Scientist: The binder covers a mostly helical surface, with adjoining loops, near the N-terminus of the distal membrane arm assembly complex 2-like protein from Pentapetalae.

Target: METEKQKELVSLCIEAACESRESVDKWRRQRRSLEKLPSHLADSLLRHLRRRRLLFPSLLEVFKHNVGTIDLRGENSVDAEWMAYLGAFRCLHSLNVADCHRVTSSGLWALTGMTCLKELDLSRCTKVTDAGISHLISISTLEKLFVPETGVTAKGVAFLSSLKNLSVLDLGGLPVTDMALNSLQVL

Starting 66-residue minibinder: PIRTKVMFESDEYTLYRWEDDEGVYYAKAYGDLLLVAKFKDDDFDDKDFVEAGFYDYDDFDLVEED

A model of the two together, with the target as the first chain:
């Protein structure tokens, strides 16, 4: 059973680990992976690093075994390199890259090997097109997909009928036709 | 060696406590990952906090007190 003092200890350690780039480099030199850290603490550490603007692509490697949720909304640095590291995550079930304007359709190819991904938010990633959607149809675990205000057209939307587990689909602002909507109804 | 008291032990983690002339230390060990915080006395108040961080268990020579 975890006491209030134990929760404060963990919080202080997370704050200290995220104090500066020097702090990150110190513990990273000693640790190739944080896989022994419980998932909820790994998630918290990742969020703290992002808030302090200390997160960078290669640092993601330490989290790849035990982080289940990543929220990078509005992070202007997220690009194909970031996506390549994210594609190696074994337990990631929710990825939010909304408003990440450097995310492209070709960058989404990095996600095709993921086996646990259930939720993907690509809102306002304007460089994501129908080609990007074609990569996503291989991620059969997807349950929730958000693509509002992207470069996706009715053709890309039609591909989504192959995602048999899809229960939530956000197409806000897309040029969706009646034909494309009818294709989705067979889900 | 650092003489410690085991404050809590489970399959997931062990909580250690020790002290020296500089302060009181608490360490939560998740296998070889050690979360350590140092305080001036046995109070978790922010004003008494000195330092904290992530460490390798093997960097500490921890010995349990009996």
């Amino acid at each position: 059973m975890e006491t209030e003092k134990q929760k404060e200890l963990v919080s202080l350690c997370i704050e200290a680990a995220c104090e500066s780039r020097e702090s990150v480099d110190k513990w990273r030199r000693q640790r190739r992976s944080l896989e022994k850290l419980p998932s909820h603490l790994a998630d918290s550490l990742l969020r703290h690093l992002r808030r302090r603007r200390l997160l960078f692509p290669s640092l993601l490697e330490v989290f790849k075994h035990n982080v289940g949720t990543i929220d990078l909304r509005g992070e202007n640095s997220v690009d194909a390199e970031w996506m390549a590291y994210l594609g190696a995550f074994r337990c990631l079930h929710s990825l939010n890259v909304a408003d990440c304007h450097r995310v492209t359709s070709s960058g989404l190819w990095a996600l095709t090997g993921m086996t646990c991904l259930k939720e993907l938010d690509l809102s306002r990633c304007t460089k994501v097109t129908d080609a990007g959607i074609s990569h996503l149809i291989s991620i059969s675990t997807l349950e929730k997909l958000f693509v509002p205000e992207t470069g996706v057209t009715a053709k890309g939307v039609a591909f989504l009928s192959s995602l048999k587990n899809l229960s939530v689909l956000d197409l806000g602002g897309l040029p969706v036709t009646d034909m494309a909507l009818n294709s989705l109804q067979v889900l | 060696p650092i003489r410690t008291k085991v404050m809590f032990e489970s399959d997931e983690y062990t909580l250690y406590r020790w002290e020296d002339d500089e302060g009181v230390y608490y360490a939560k060990a998740y296998g070889d990952l050690l979360l350590v915080a140092k305080f001036k006395d046995d109070d978790f108040d922010d004003k008494d906090f000195v330092e904290a961080g992530f460490y390798d268990y093997d960097d500490f020579d921890l010995v349990e007190e009996d």

How do they meet?

Colleague: The binder lays a beta sheet across that surface. All structures and binding effects here come from evaluating computer models, not from measurement. Each mutant is compared with the reference, the best binder so far.

Scientist: What do the binder mutations Y13E and Y30A do?

Colleague: They are predicted to weaken binding. Tyr13 in strand 2 hydrogen-bonds to target Gln6, and Tyr30 in strand 3 rests against target Lys36, Pro38 and Leu41. Both rings go, and the mutant has no reliable placement.

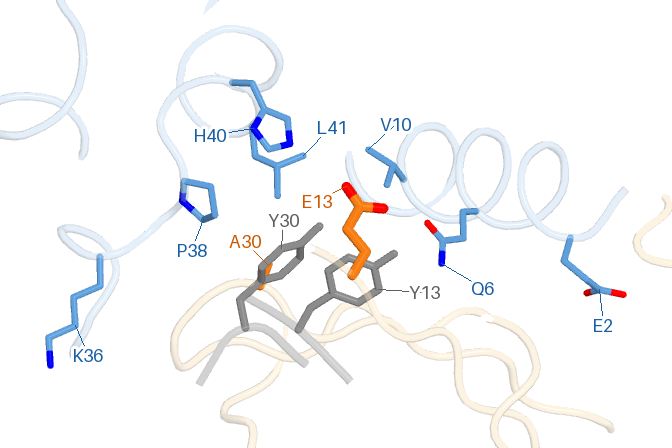
Y13E and Y30A near target Gln6, Pro38 and Leu41, with old side chains gray, new ones orange and target residues blue. In every panel, a dashed line is a polar contact in that particular model; a bond that most other predictions lack is treated as absent in the text.

Scientist: And E12H with A37M?

Colleague: Predicted affinity falls. Loop residue Glu12 only grazes target Pro38, as strand 4's Ala37 does target Leu9 and Cys13. Methionine might crowd the helix, but the modelled complex is too uncertain to tell.

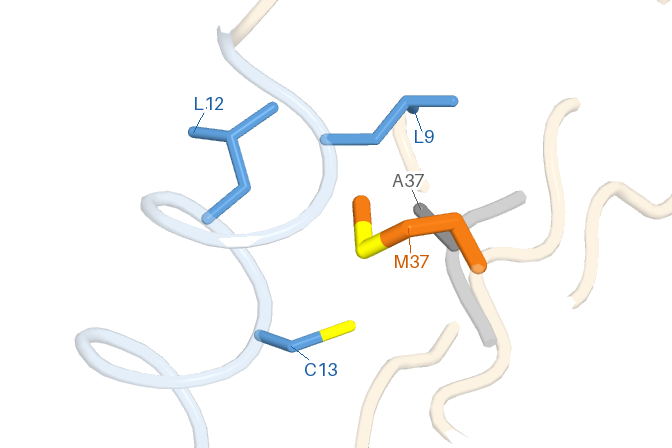
A37M with target Leu9, Leu12 and Cys13.

Scientist: What about L33Q and F44Y?

Colleague: The pair is predicted to be severely damaging. Leu33 in strand 4 lies against target Arg31 and Leu37, and loop residue Phe44 against target Lys5. Both mutations add polarity at packing sites, and no dependable arrangement emerges.

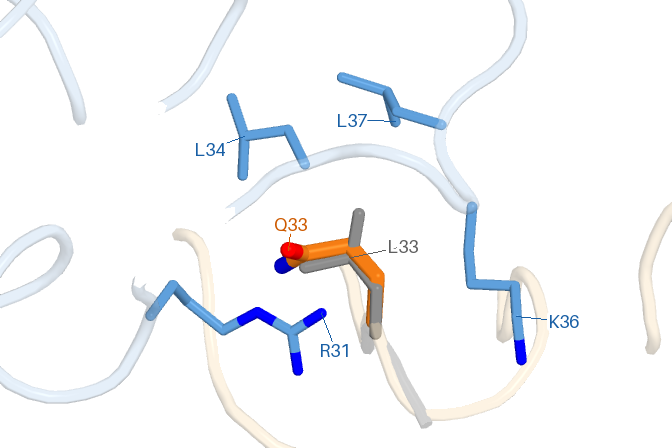
L33Q with target Arg31, Leu34 and Leu37.

Scientist: How about F8G with D41N?

Colleague: They are predicted to boost binding, so this becomes the reference. Phe8 in strand 1 only brushes target Met1 and Gln6; glycine makes no lasting contact, nor does either residue at loop position 41. Binder Phe44 gains target Glu8, while salt bridges to target Glu2 and Arg31 disappear. The contacts don't explain the gain.

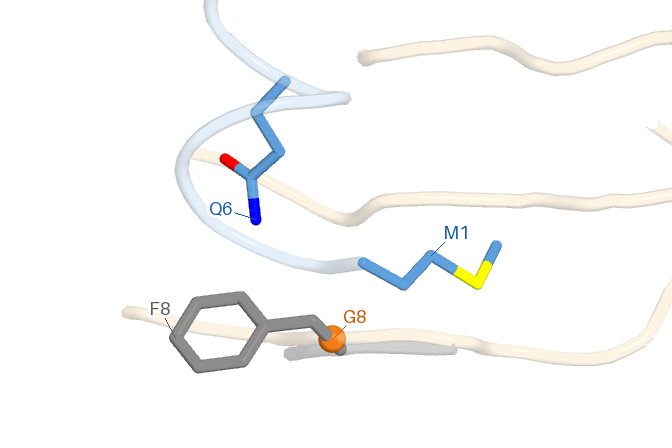
F8G with target Met1 and Gln6.

Scientist: L33T on its own?

Colleague: Predicted affinity falls sharply. Leucine now nestles against target Ser33, Leu34 and Leu37, which threonine hardly reaches. A short, polar side chain probably covers this greasy patch poorly.

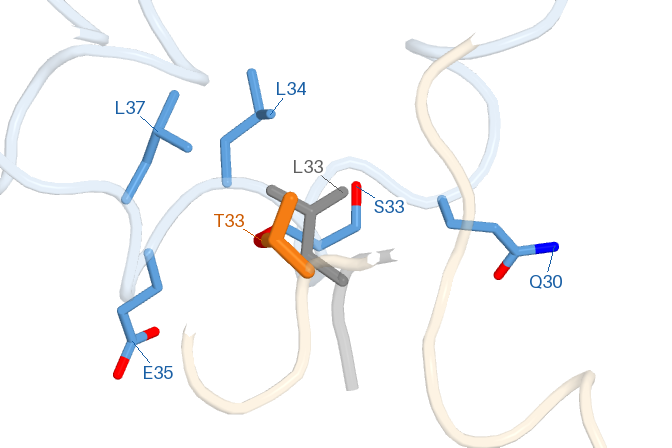
L33T with target Ser33, Leu34 and Leu37.

Scientist: What does A52L do?

Colleague: It is predicted to diminish binding greatly. Ala52 in strand 5 sits against target Leu12 and Cys13. With leucine the binder finds no convincing position, suggesting room for only a small side chain.

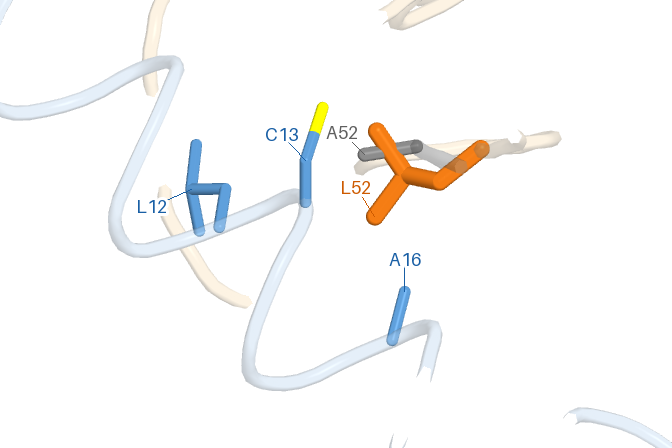
A52L with target Leu12, Cys13 and Ala16.

Scientist: And F44N with D56T?

Colleague: They are predicted to be tolerated, without gain, so the reference stays. Asn44 trades the ring's packing on target Lys5 and Glu8 for a backbone hydrogen bond to Lys5. In strand 5, Thr56 settles against target Gln30, which aspartate only skims. Gains and losses may cancel.

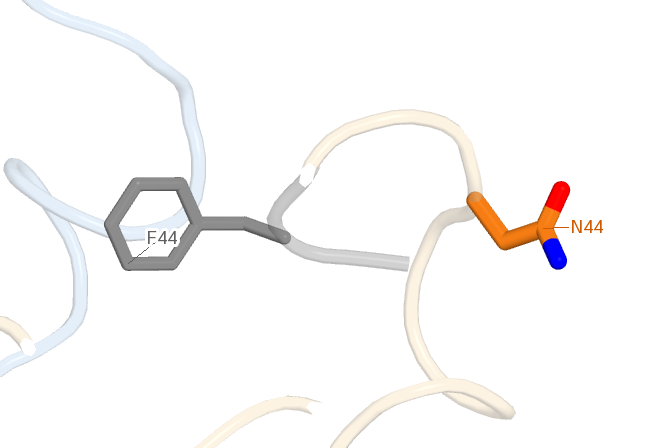
F44N, with the old binder laid onto the new pose.

Scientist: What happens with F39L?

Colleague: It is predicted to strengthen binding and is carried forward. Phe39 in strand 4 presses on target Leu12, whereas leucine just brushes target Lys5. Contact is lost, so perhaps the smaller residue lets the sheet sit more comfortably.

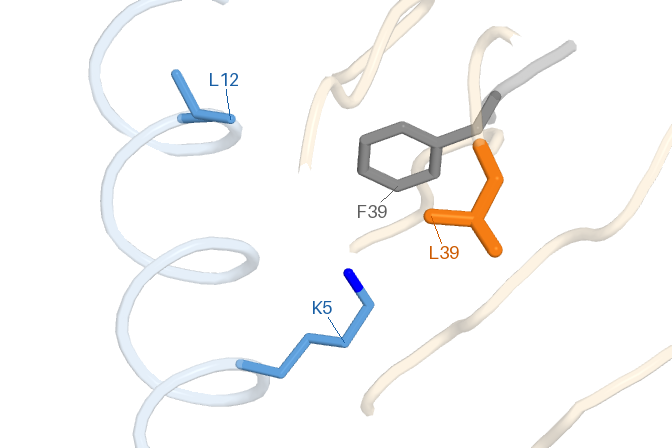
F39L with target Lys5 and Leu12.

Scientist: Then M7I together with L39F?

Colleague: Predicted affinity falls. Ile7 in strand 1 meets target Met1, where methionine has no stable contact, and Phe39 regains target Leu12. This fits the preference for leucine at 39, though Ile7 may contribute.

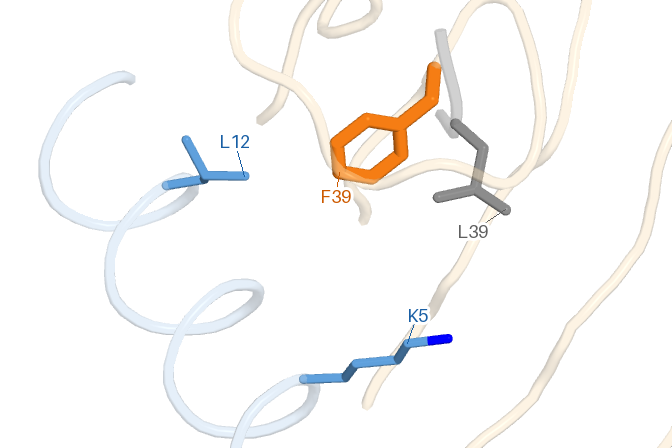
L39F with target Lys5 and Leu12.

Scientist: What about K28L and Y55D?

Colleague: They are predicted to weaken binding substantially. Lys28 in strand 3 forms a salt bridge to target Glu2 and a hydrogen bond to target Gln6. Leucine instead contacts target Val10, Cys13 and Leu41, and the binder shifts. Position 55 in strand 5 grazes target Arg32 either way, and neither mutation can be singled out.

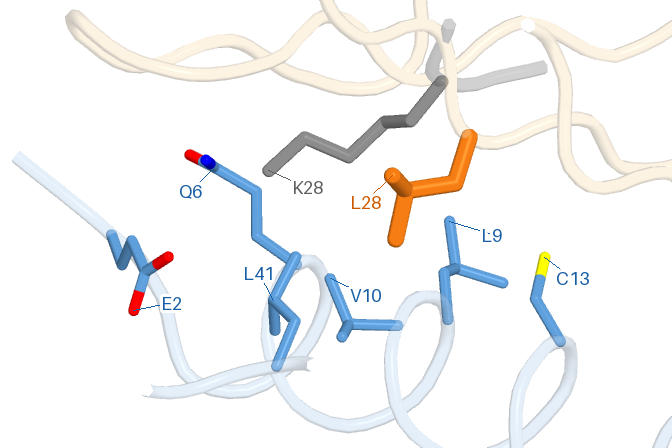
K28L with target Glu2, Gln6, Val10, Cys13 and Leu41.

Scientist: And D32Q with F54Y?

Colleague: These are predicted to be very damaging, leaving no trustworthy binding geometry. Loop residue Asp32 is peripheral here, but Phe54 in strand 5 nestles among target Cys13, Ile14, Ala17, Trp27 and Leu45. Burying a hydroxyl in that nonpolar pocket could be costly.

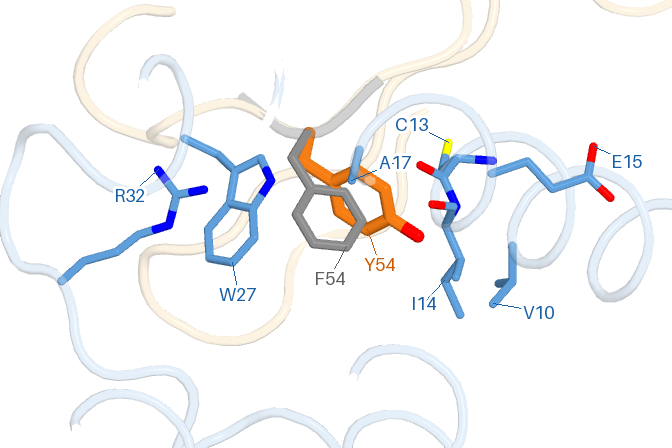
F54Y, laid onto the earlier design's pose, with target Cys13, Ile14, Ala17 and Trp27.

Scientist: How do K47E and D48S fare?

Colleague: The pair is predicted to be advantageous and joins the reference. Both sit in a loop. Lys47 lightly touches target Lys5 and Glu8, while Asp48 and both replacements make no persistent contact. An effect on loop shape or charge is possible, but the contacts offer no explanation.

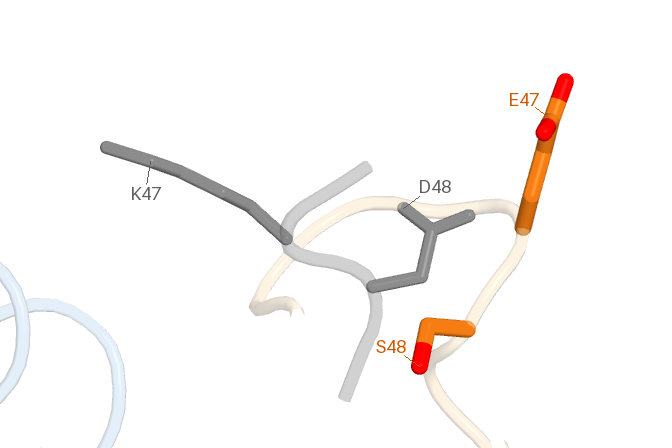
K47E and D48S, with the old binder laid onto the new pose.

Scientist: L35E with D56A?

Colleague: Predicted affinity falls steeply, and the binder's placement becomes uncertain. Leu35 in strand 4 covers target Val10 and Cys13, likely a poor home for a charge. Asp56 only skirts target Gln30 and Arg31, though its loss may matter too.

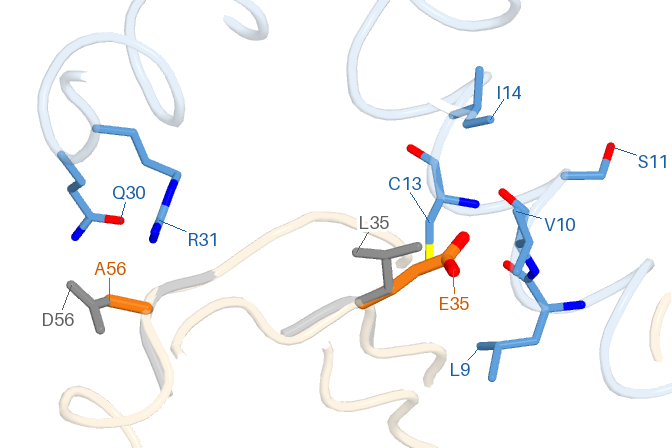
L35E and D56A, laid onto the earlier design's pose, with target Val10, Cys13, Gln30 and Arg31.

Scientist: What about Y26F and L33V?

Colleague: Predicted affinity is about unchanged, and the reference stands. Tyr26 in strand 3 lies against target Met1 and Leu9; phenylalanine merely grazes Leu9. Val33 keeps target Leu37 but loses Arg31 and Leu34, while binder Phe49 gains contacts. Valine resembles threonine in size, hinting that polarity is the problem with L33T.

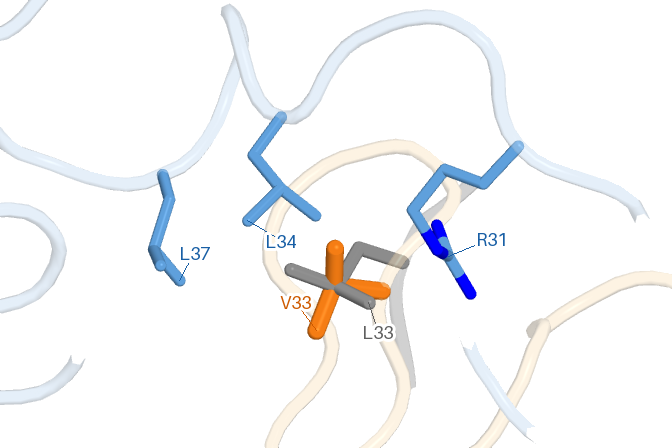
L33V with target Arg31, Leu34 and Leu37.

Scientist: And K28F with F49A?

Colleague: They are predicted to diminish binding. Phe28 swaps the hydrogen bond to target Gln6 for packing on target Leu9 and Val10. Loop residue Phe49 covers target Leu12, which alanine fails to hold, and the binder moves.

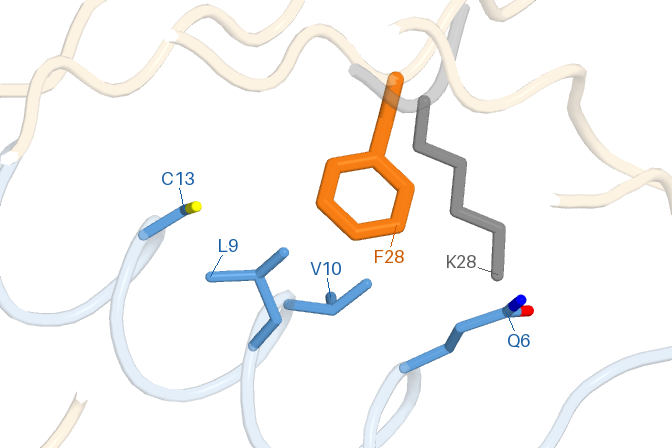
K28F with target Gln6, Leu9 and Val10.

Scientist: How about L35W and V36I?

Colleague: Together they are predicted to weaken binding drastically, with no credible fit. Tryptophan may be too bulky for Leu35's place against target Val10 and Cys13. Neighboring Val36 has only marginal contact with target Leu9 and Cys13, and its role isn't isolated.

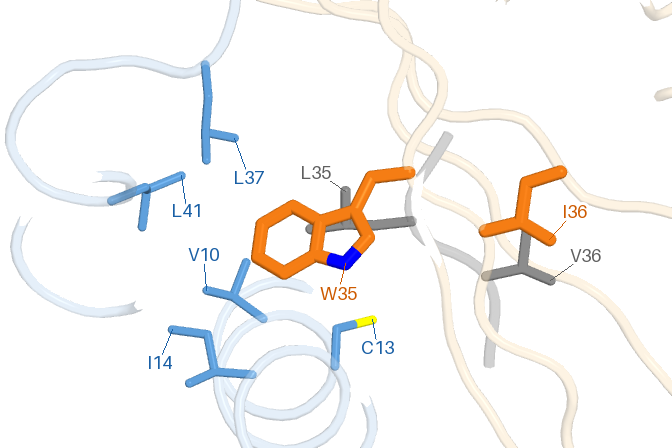
L35W and V36I with target Val10, Cys13 and Leu37.

Scientist: And K28F with L35I?

Colleague: This is predicted to be tolerated, but doesn't displace the reference. Phe28 again loses the hydrogen bond, lying against target Gln6, Leu9 and Val10, while Ile35 retains target Cys13 but loses Val10. That points toward F49A as the liability in the other Phe28 mutant, without proving it.

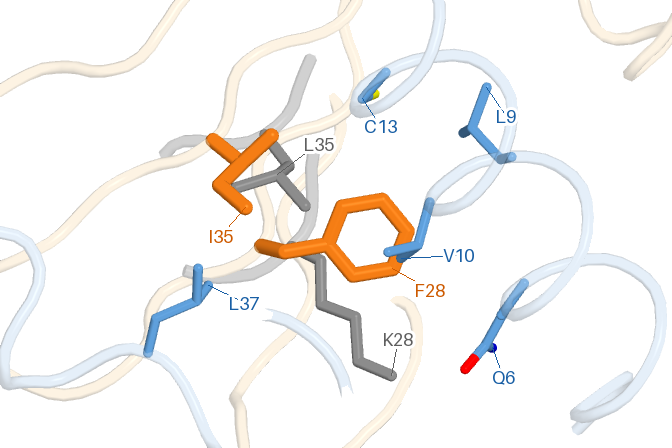
K28F and L35I with target Gln6, Leu9, Val10 and Cys13.

Scientist: Which design comes out best?

Colleague: The one carrying F8G, F39L, D41N, K47E and D48S. It is predicted to bind far better than the start, with a confidently modelled interface.

Its sequence: PIRTKVMGESDEYTLYRWEDDEGVYYAKAYGDLLLVAKLKNDDFDDESFVEAGFYDYDDFDLVEED

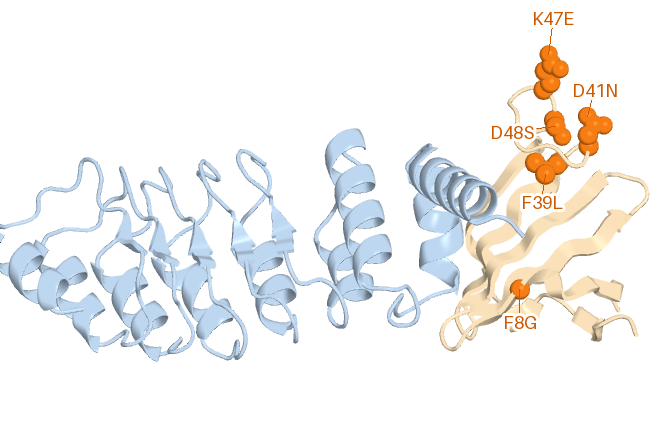
The final complex, target pale blue and binder pale orange, with side chains that differ from the start as orange spheres.

Scientist: So what does this target want from a binder?

Colleague: The predictions favor a closely fitted, nonpolar sheet face. On the binder, that means Phe54 in the pocket by target Trp27, a small Ala52 against target Leu12 and Cys13, leucine or isoleucine at 35, and leucine or valine at 33 against target Leu37. Around these, binder Tyr30 covers target Pro38 and Leu41, and Phe49 covers target Leu12. Binder Lys28 hydrogen-bonds to target Gln6 and Phe44 lies along the first helix, though both can be replaced in some pairings.

The gains come from mutations with little direct contact, including leucine over phenylalanine at 39. The predictions disfavor polarity at 33 and bulk at 52 and, on the weaker evidence of paired mutations, charge or a large ring at 35 and a hydroxyl at 54.